# Design review of a minibinder against a Stenotrophomonas DUF4102 protein

The target is a DUF4102 domain-containing protein from an unclassified Stenotrophomonas, possibly a single domain of it.

Target sequence: MNTEQLDLFDALDERRWPADEDHQMPGRGYLRLARIELAEVPGTGWIFATSVNLSDQGYGYALMLKWKRTAADRNEALGKAKAEVIGTMDRYCAGHDDSHHAKAQARQVCKWAESLH

Starting binder sequence: MDLSEIDEEEIREELLERLGDDDSDLKIKVRIRKDDDGRPYVEVEIYYDEDDSEDPDMYFRGFPNSVEELIEEIAAIFLD

Folding the sequences together gives this model.
Amino acid sequence: MNTEQLDLFDALDERRWPADEDHQMPGRGYLRLARIELAEVPGTGWIFATSVNLSDQGYGYALMLKWKRTAADRNEALGKAKAEVIGTMDRYCAGHDDSHHAKAQARQVCKWAESLH
Amino acid sequence: MDLSEIDEEEIREELLERLGDDDSDLKIKVRIRKDDDGRPYVEVEIYYDEDDSEDPDMYFRGFPNSVEELIEEIAAIFLD
């Protein structure tokens, strides 16, 4: 068995990568309202991960190749991450008529995401 | 969403099928929880390393109107 092949497979799809950039929007308590992580993966390009924690809905995922959130360079990765966050918040705001507090948070998350460069 | 309409195992089985793997290492946890106002909501956590991780590799929580809407919400974020 080739040790180099085993190391490569262990490193690929299900490895959590350390972030080179970690952009956090503060919330209340220990949860961040929003987070965008970016990392350069040698030989592949850049990857990103996003999370959002509104008062009544949230999602998130680890920075991993498995999620196929890839880009050729850092600026493209950030742009895709921002678009994912903003698109998700727009969908939330379109469908939750009685969730006024969470919708206000979602609009603030969009402004935060737009401010990242 | 009515609590009597939520079947955690049905959600788990649909997510396993939709996420595309027959891999036995994939673990999906589905919970019905209540918010501060007593409203039921769904929490989904996905793990690829069942031995060591205390944090999920992926999660979603919210108020879907049906199992199908829950699956489509998760797919919209993570699979496409």

All structures and binding outcomes described here come from computation, not measurement.

1. Changing binder Met58 to Phe is predicted to be neutral. In the binder's third strand, either side chain rests against target Tyr61 and Trp67, and binder Phe78 now reaches Trp67 as well. This aromatic patch appears to accept a flexible hydrophobic chain or a ring equally. The starting design remains the parent.

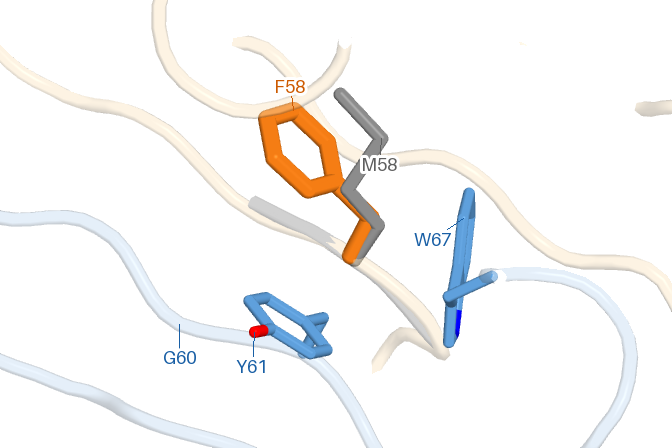
Met58 to Phe beside target Gly60, Tyr61 and Trp67, with the old side chain in gray, the new one in orange and target residues in blue. These views use one predicted model apiece and draw its polar contacts as dashes; the description keeps to bonds found in a majority of the models.

2. With Pro56 changed to Glu, predicted binding is weaker. This loop position keeps its backbone hydrogen bond to target Arg16, but the glutamate forms no salt bridge, and binder Ser53 loses its own bond to that arginine. Proline's rigidity may help hold the loop leading into the third strand. The change is dropped.

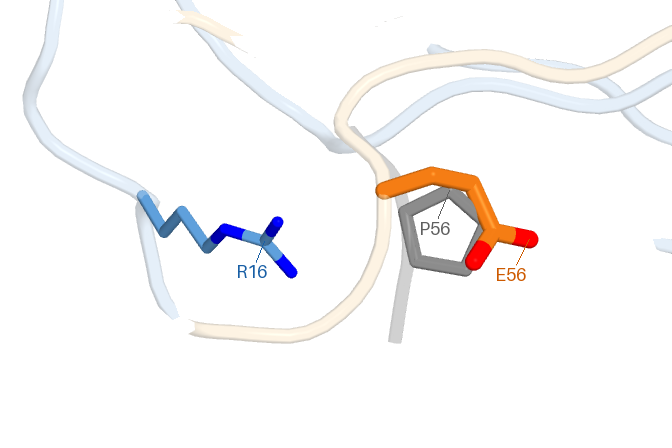
Pro56 to Glu, shown with target Arg16.

3. Binder Tyr59 to Glu is predicted to diminish binding. In the third strand, the tyrosine lies over target Tyr59 and Gly60 and hydrogen-bonds to target Asn53 and the backbone of target Tyr59. Glutamate keeps only the contact and backbone pairing with Gly60. A short, charged side chain probably covers this surface poorly, and the parent stands.

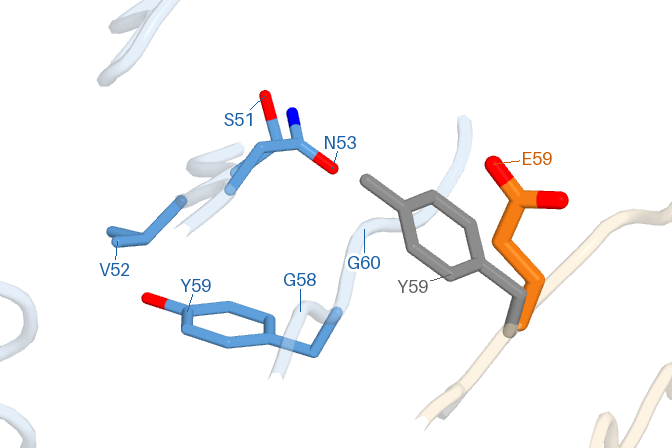
Binder Tyr59 to Glu near target Asn53, Tyr59 and Gly60.

4. Pairing Met58 to Asn with Ile77 to Glu makes predicted affinity far lower, and the candidate cannot be placed reliably on the target. In the parent, Met58 meets target Tyr61 and Trp67, while Ile77, in the second helix, meets target Tyr59. Putting polar groups against these rings is a plausible cause, though the cost cannot be divided between the changes. Neither is kept.

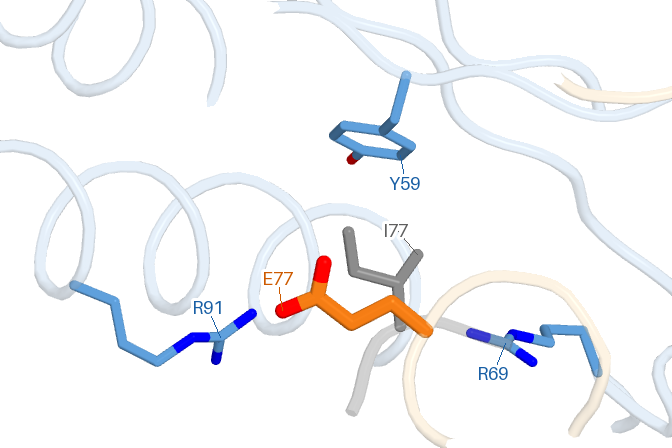
Ile77 to Glu, with the candidate overlaid on the parent's pose, near target Tyr59, Arg69 and Arg91.

5. For Ile77 to Ala, the predicted effect is strongly negative. Alanine still reaches target Tyr59, but the backbone hydrogen bond to target Arg69 disappears, and a new contact between binder Tyr59 and target Asn53 does not compensate. Isoleucine's bulk probably seats the end of the helix against the target, so it stays.

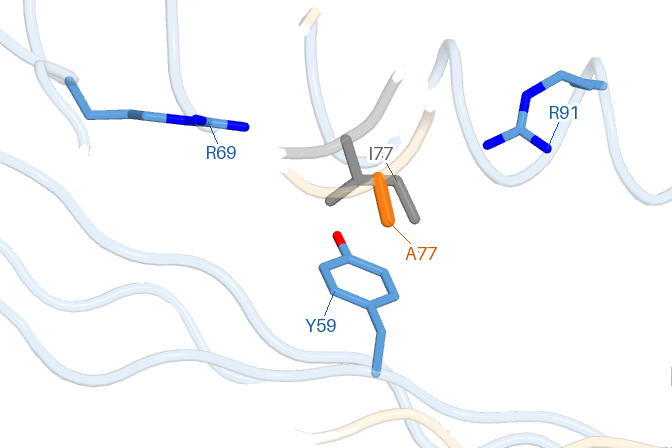
Ile77 to Ala among target Tyr59, Arg69 and Arg91.

6. Tyr48 to Lys leaves predicted binding about the same. From its loop, the tyrosine touches target Glu14, Lys66 and Trp67, whereas lysine reaches only Glu14. Binder Asp57 gains a salt bridge to Lys66 but also sits near the like-charged Glu14, and binder Ser53 loses its bond to target Arg16. Gains and losses may cancel, and the parent is retained.

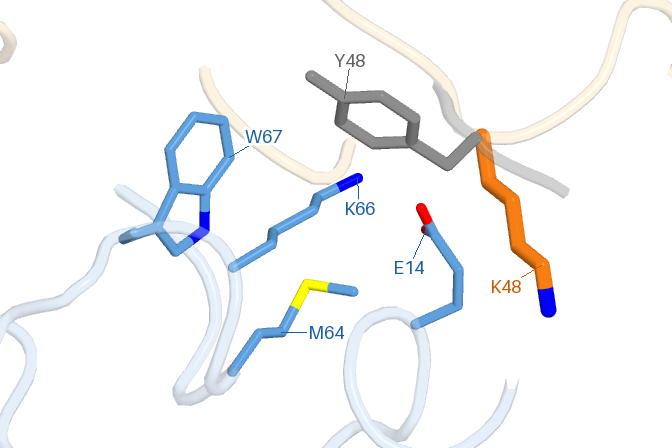
Tyr48 to Lys beside target Glu14, Met64, Lys66 and Trp67.

7. Together, Phe60 to Leu and Phe78 to Leu are predicted to be deleterious. Position 60, in the third strand, gives up target Gln57 and only grazes target Gly58 and Tyr59. Position 78, in the second helix, trades target Tyr59, Gly60, Tyr61 and a backbone bond to Arg69 for contact with Trp67, while binder Ile77 picks up Tyr61. Flat rings may cover the target's strand better than leucines, but neither change is tested alone. Both are dropped.

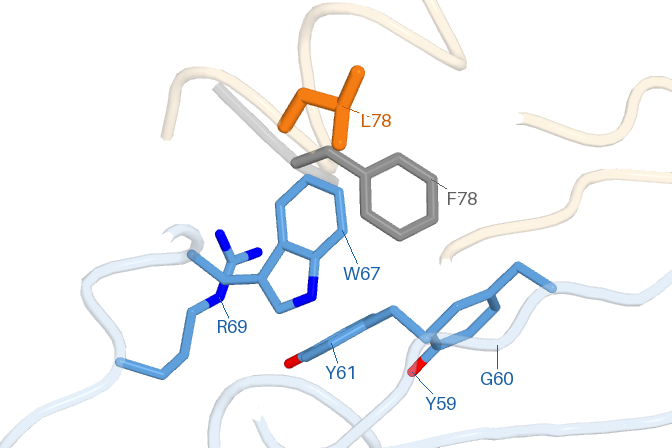
Phe78 to Leu with target Tyr59, Gly60, Tyr61, Trp67 and Arg69.

8. The candidate carrying Gly62 to Tyr and Glu73 to Asp has much weaker predicted binding. In the parent, Gly62 in the third strand and Glu73 in the second helix only skim the target around Gln57. Now Tyr62 lies against target Gln57 and His96, Asp73 forms a salt bridge with target Arg91, and binder Phe60 shifts from target Gln57 to Tyr59. The added contacts do not explain the loss, which could come from either change. The pair is discarded.

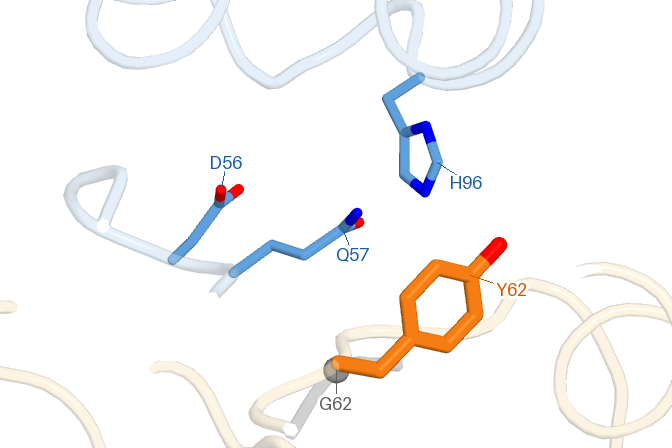
Gly62 to Tyr near target Asp56, Gln57 and His96.

9. Predicted affinity is lower with Gly62 to His. Histidine touches and hydrogen-bonds to target Gln57, while binder Ser53 loses its bond to target Arg16. Both rings tried here add contacts in candidates that fare worse, suggesting that the strand needs glycine's small size or backbone freedom at this point. Gly62 stays.

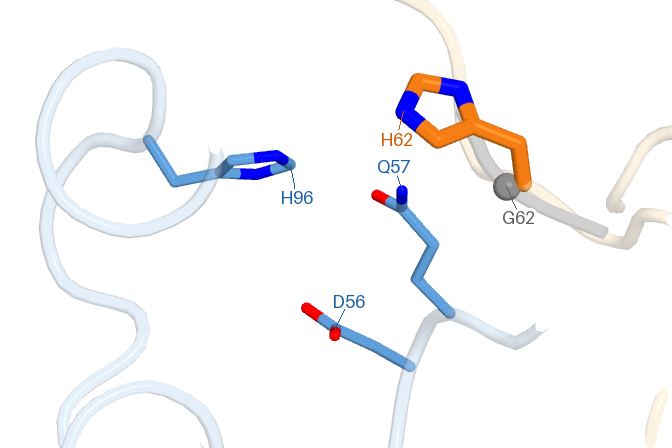
Gly62 to His near target Asp56, Gln57 and His96.

10. Binder Glu13 to Ser has no appreciable predicted effect. Neither residue makes lasting contact with the target from this spot in the first helix, which is consistent with the charge being dispensable. The parent is unchanged.

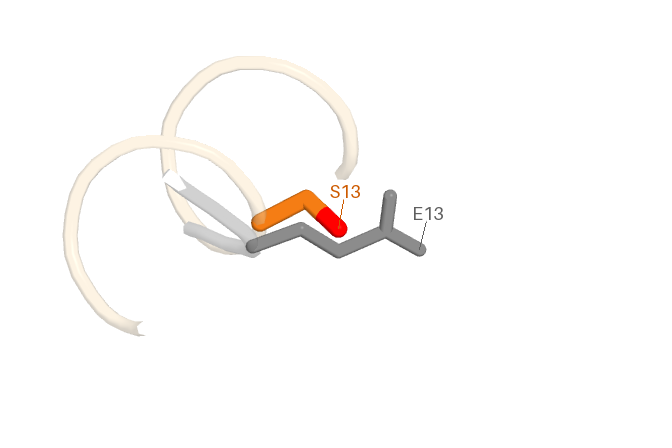
Glu13 to Ser, with no target residue near enough to show.

11. Combining Tyr41 to Phe with Tyr48 to Phe is predicted to boost binding. Position 41, in the second strand, goes from no stable contact to brushing target Asp56. Phe48 keeps target Glu14, Lys66 and Trp67 and adds Met64, whose nonpolar side chain may suit a ring without a hydroxyl. Either change could be responsible. Binder Ser53 again loses its bond to target Arg16, so that bond seems unnecessary. This candidate becomes the parent.

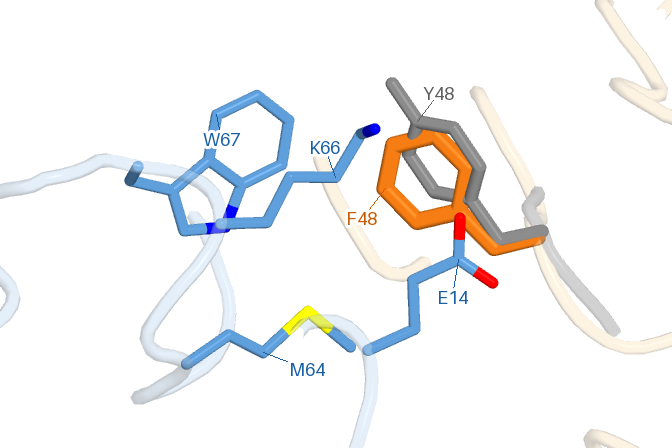
Tyr48 to Phe beside target Glu14, Met64, Lys66 and Trp67.

12. For Ile77 to Leu, the predicted effect is negative. Leucine preserves the contact with target Tyr59 and the backbone bond to target Arg69, but misses target Thr88, which isoleucine reaches in this parent. Taken with the alanine result, this suggests that the site selects for branching as well as hydrophobic bulk. Ile77 is retained.

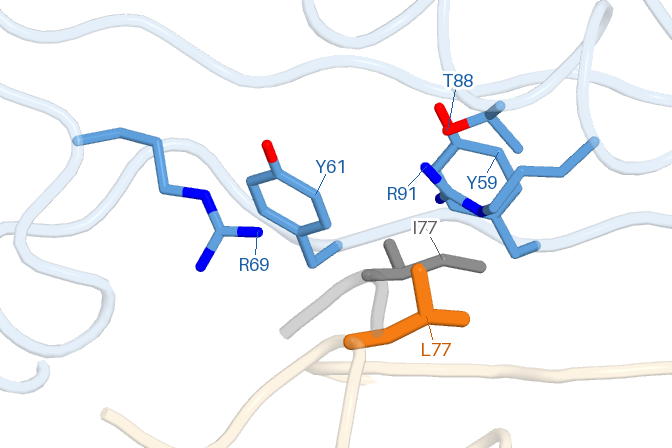
Ile77 to Leu among target Tyr59, Tyr61, Arg69, Thr88 and Arg91.

13. Binder Arg61 to Tyr is predicted to be beneficial. Like arginine, the tyrosine hydrogen-bonds to the backbone of target Leu54, lies along target Gln57 and Gly58, and pairs its own backbone with Gly58. It also reaches target Asp56. A rigid ring with a polar tip probably covers this stretch more fully than a flexible charged chain. The change is carried into a new parent.

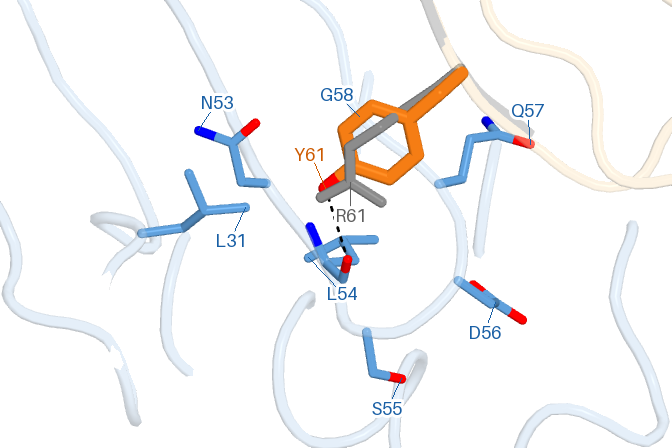
Binder Arg61 to Tyr alongside target Asn53, Leu54, Asp56, Gln57 and Gly58.

14. With binder Asp37 changed to Lys, predicted affinity holds about level. This loop position has no persistent target contact with either charge, and the change is not adopted.

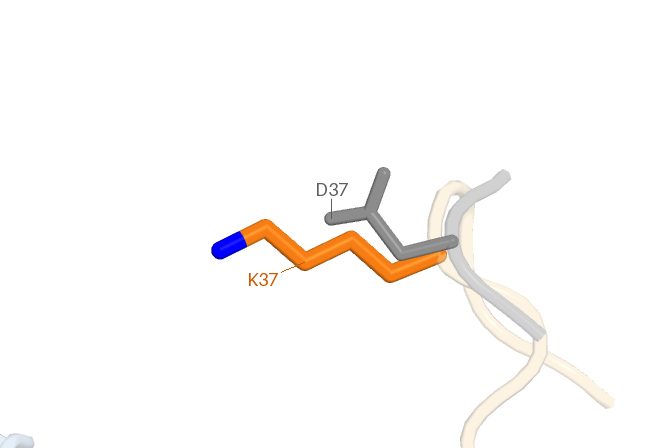
Asp37 to Lys, with no target residue close enough to draw.

15. Binder Tyr59 to Phe is predicted to be neutral. The ring still covers target Tyr59 and Gly60, and the backbone pairing survives. The hydroxyl's bonds to target Asn53 and the target Tyr59 backbone are gone, and binder Tyr61 loses its links to target Leu54 and Asp56. Since glutamate is predicted to weaken binding here, the ring appears to matter more than the hydroxyl. The parent keeps its tyrosine.

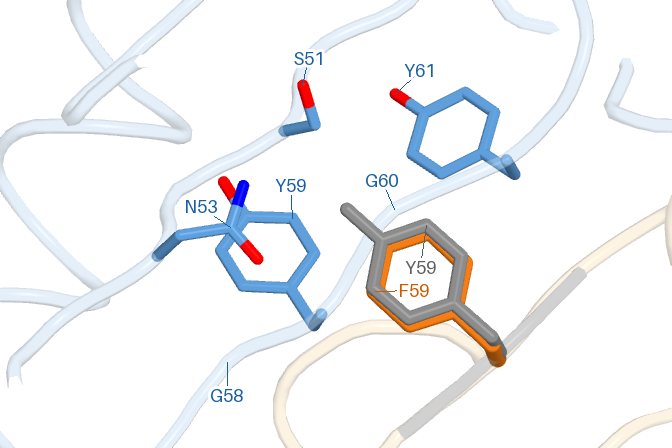
Binder Tyr59 to Phe near target Asn53, Tyr59, Gly60 and Tyr61.

16. With binder Ile6 changed to Gln, predicted binding is stronger. Neither residue, in the first helix, has a lasting contact with the target, so the contacts do not explain the gain. An indirect effect on the binder's fold is possible. This candidate becomes the parent.

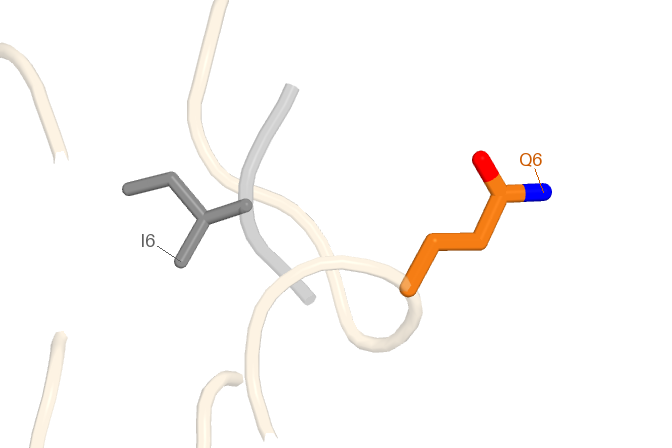
Ile6 to Gln, with the old binder overlaid on the new pose and no target residue within drawing range.

17. Asp37 to Lys, now on the Gln6 parent, makes little difference to predicted binding. The loop residue again forms no stable contact with the target, and Asp37 stays.

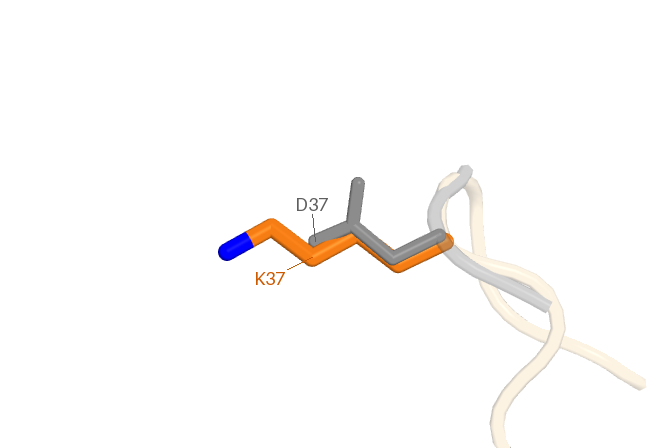
Asp37 to Lys, with no target residue nearby to show.

18. The predicted effect of binder Asp80 to Gly is negligible. This last residue of the chain does not engage the target steadily in either form, so its side chain seems to contribute little. The parent stands.

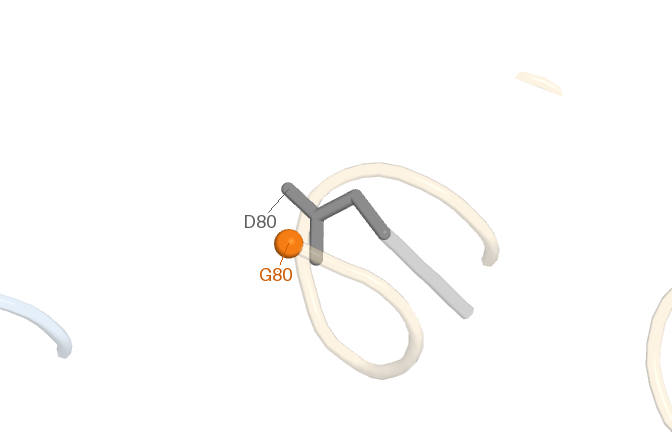
Asp80 to Gly, with no target residue close enough to appear.

19. Binder Ala75 to Lys leaves predicted affinity essentially unchanged. Although it shares the second helix with Ile77 and Phe78, this position makes no sustained target contact with either side chain. The change is not kept.

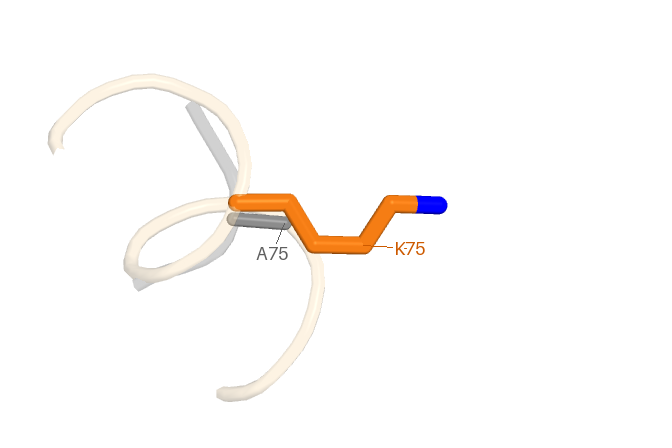
Ala75 to Lys, with no target residue near enough to draw.

The best design is candidate 16, which carries Ile6 to Gln, Tyr41 to Phe, Tyr48 to Phe and Arg61 to Tyr. Its predicted binding is far stronger than that of the starting design, and its interface is modelled with confidence.

Final binder sequence: MDLSEQDEEEIREELLERLGDDDSDLKIKVRIRKDDDGRPFVEVEIYFDEDDSEDPDMYFYGFPNSVEELIEEIAAIFLD

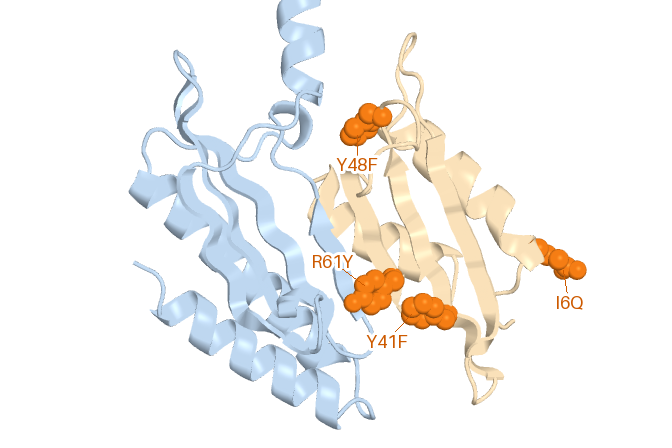
The final complex, with the target in pale blue, the binder in pale orange and side chains that differ from the start as orange spheres.

The predictions favor a binder that lays a strand along the target's own, with binder positions 57, 59 and 61 pairing through their backbones with target Ala62, Gly60 and Gly58. Position 59 needs a ring, either Tyr or Phe, and position 58 accepts Met or Phe against target Tyr61 and Trp67. Tyr is preferred to Arg at 61, and in the final model it also hydrogen-bonds to target Asn53. Binder Asp57 forms a salt bridge with target Arg16 and Phe63 meets target Asp56, though neither is varied.

Around the strand, the predictions favor Ile at binder position 77, against target Tyr59 and Thr88, along with Pro at 56 and Gly at 62. Phe60 and Phe78 are supported only as a pair, as are Phe41 and Phe48. Gln6 helps for reasons the contacts do not reveal, while binder positions 13, 37, 75 and 80 tolerate the changes tried. The predictions argue against Glu at 56 or 59, a ring at 62, Ala or Leu at 77, and polar residues at 58 and 77 together.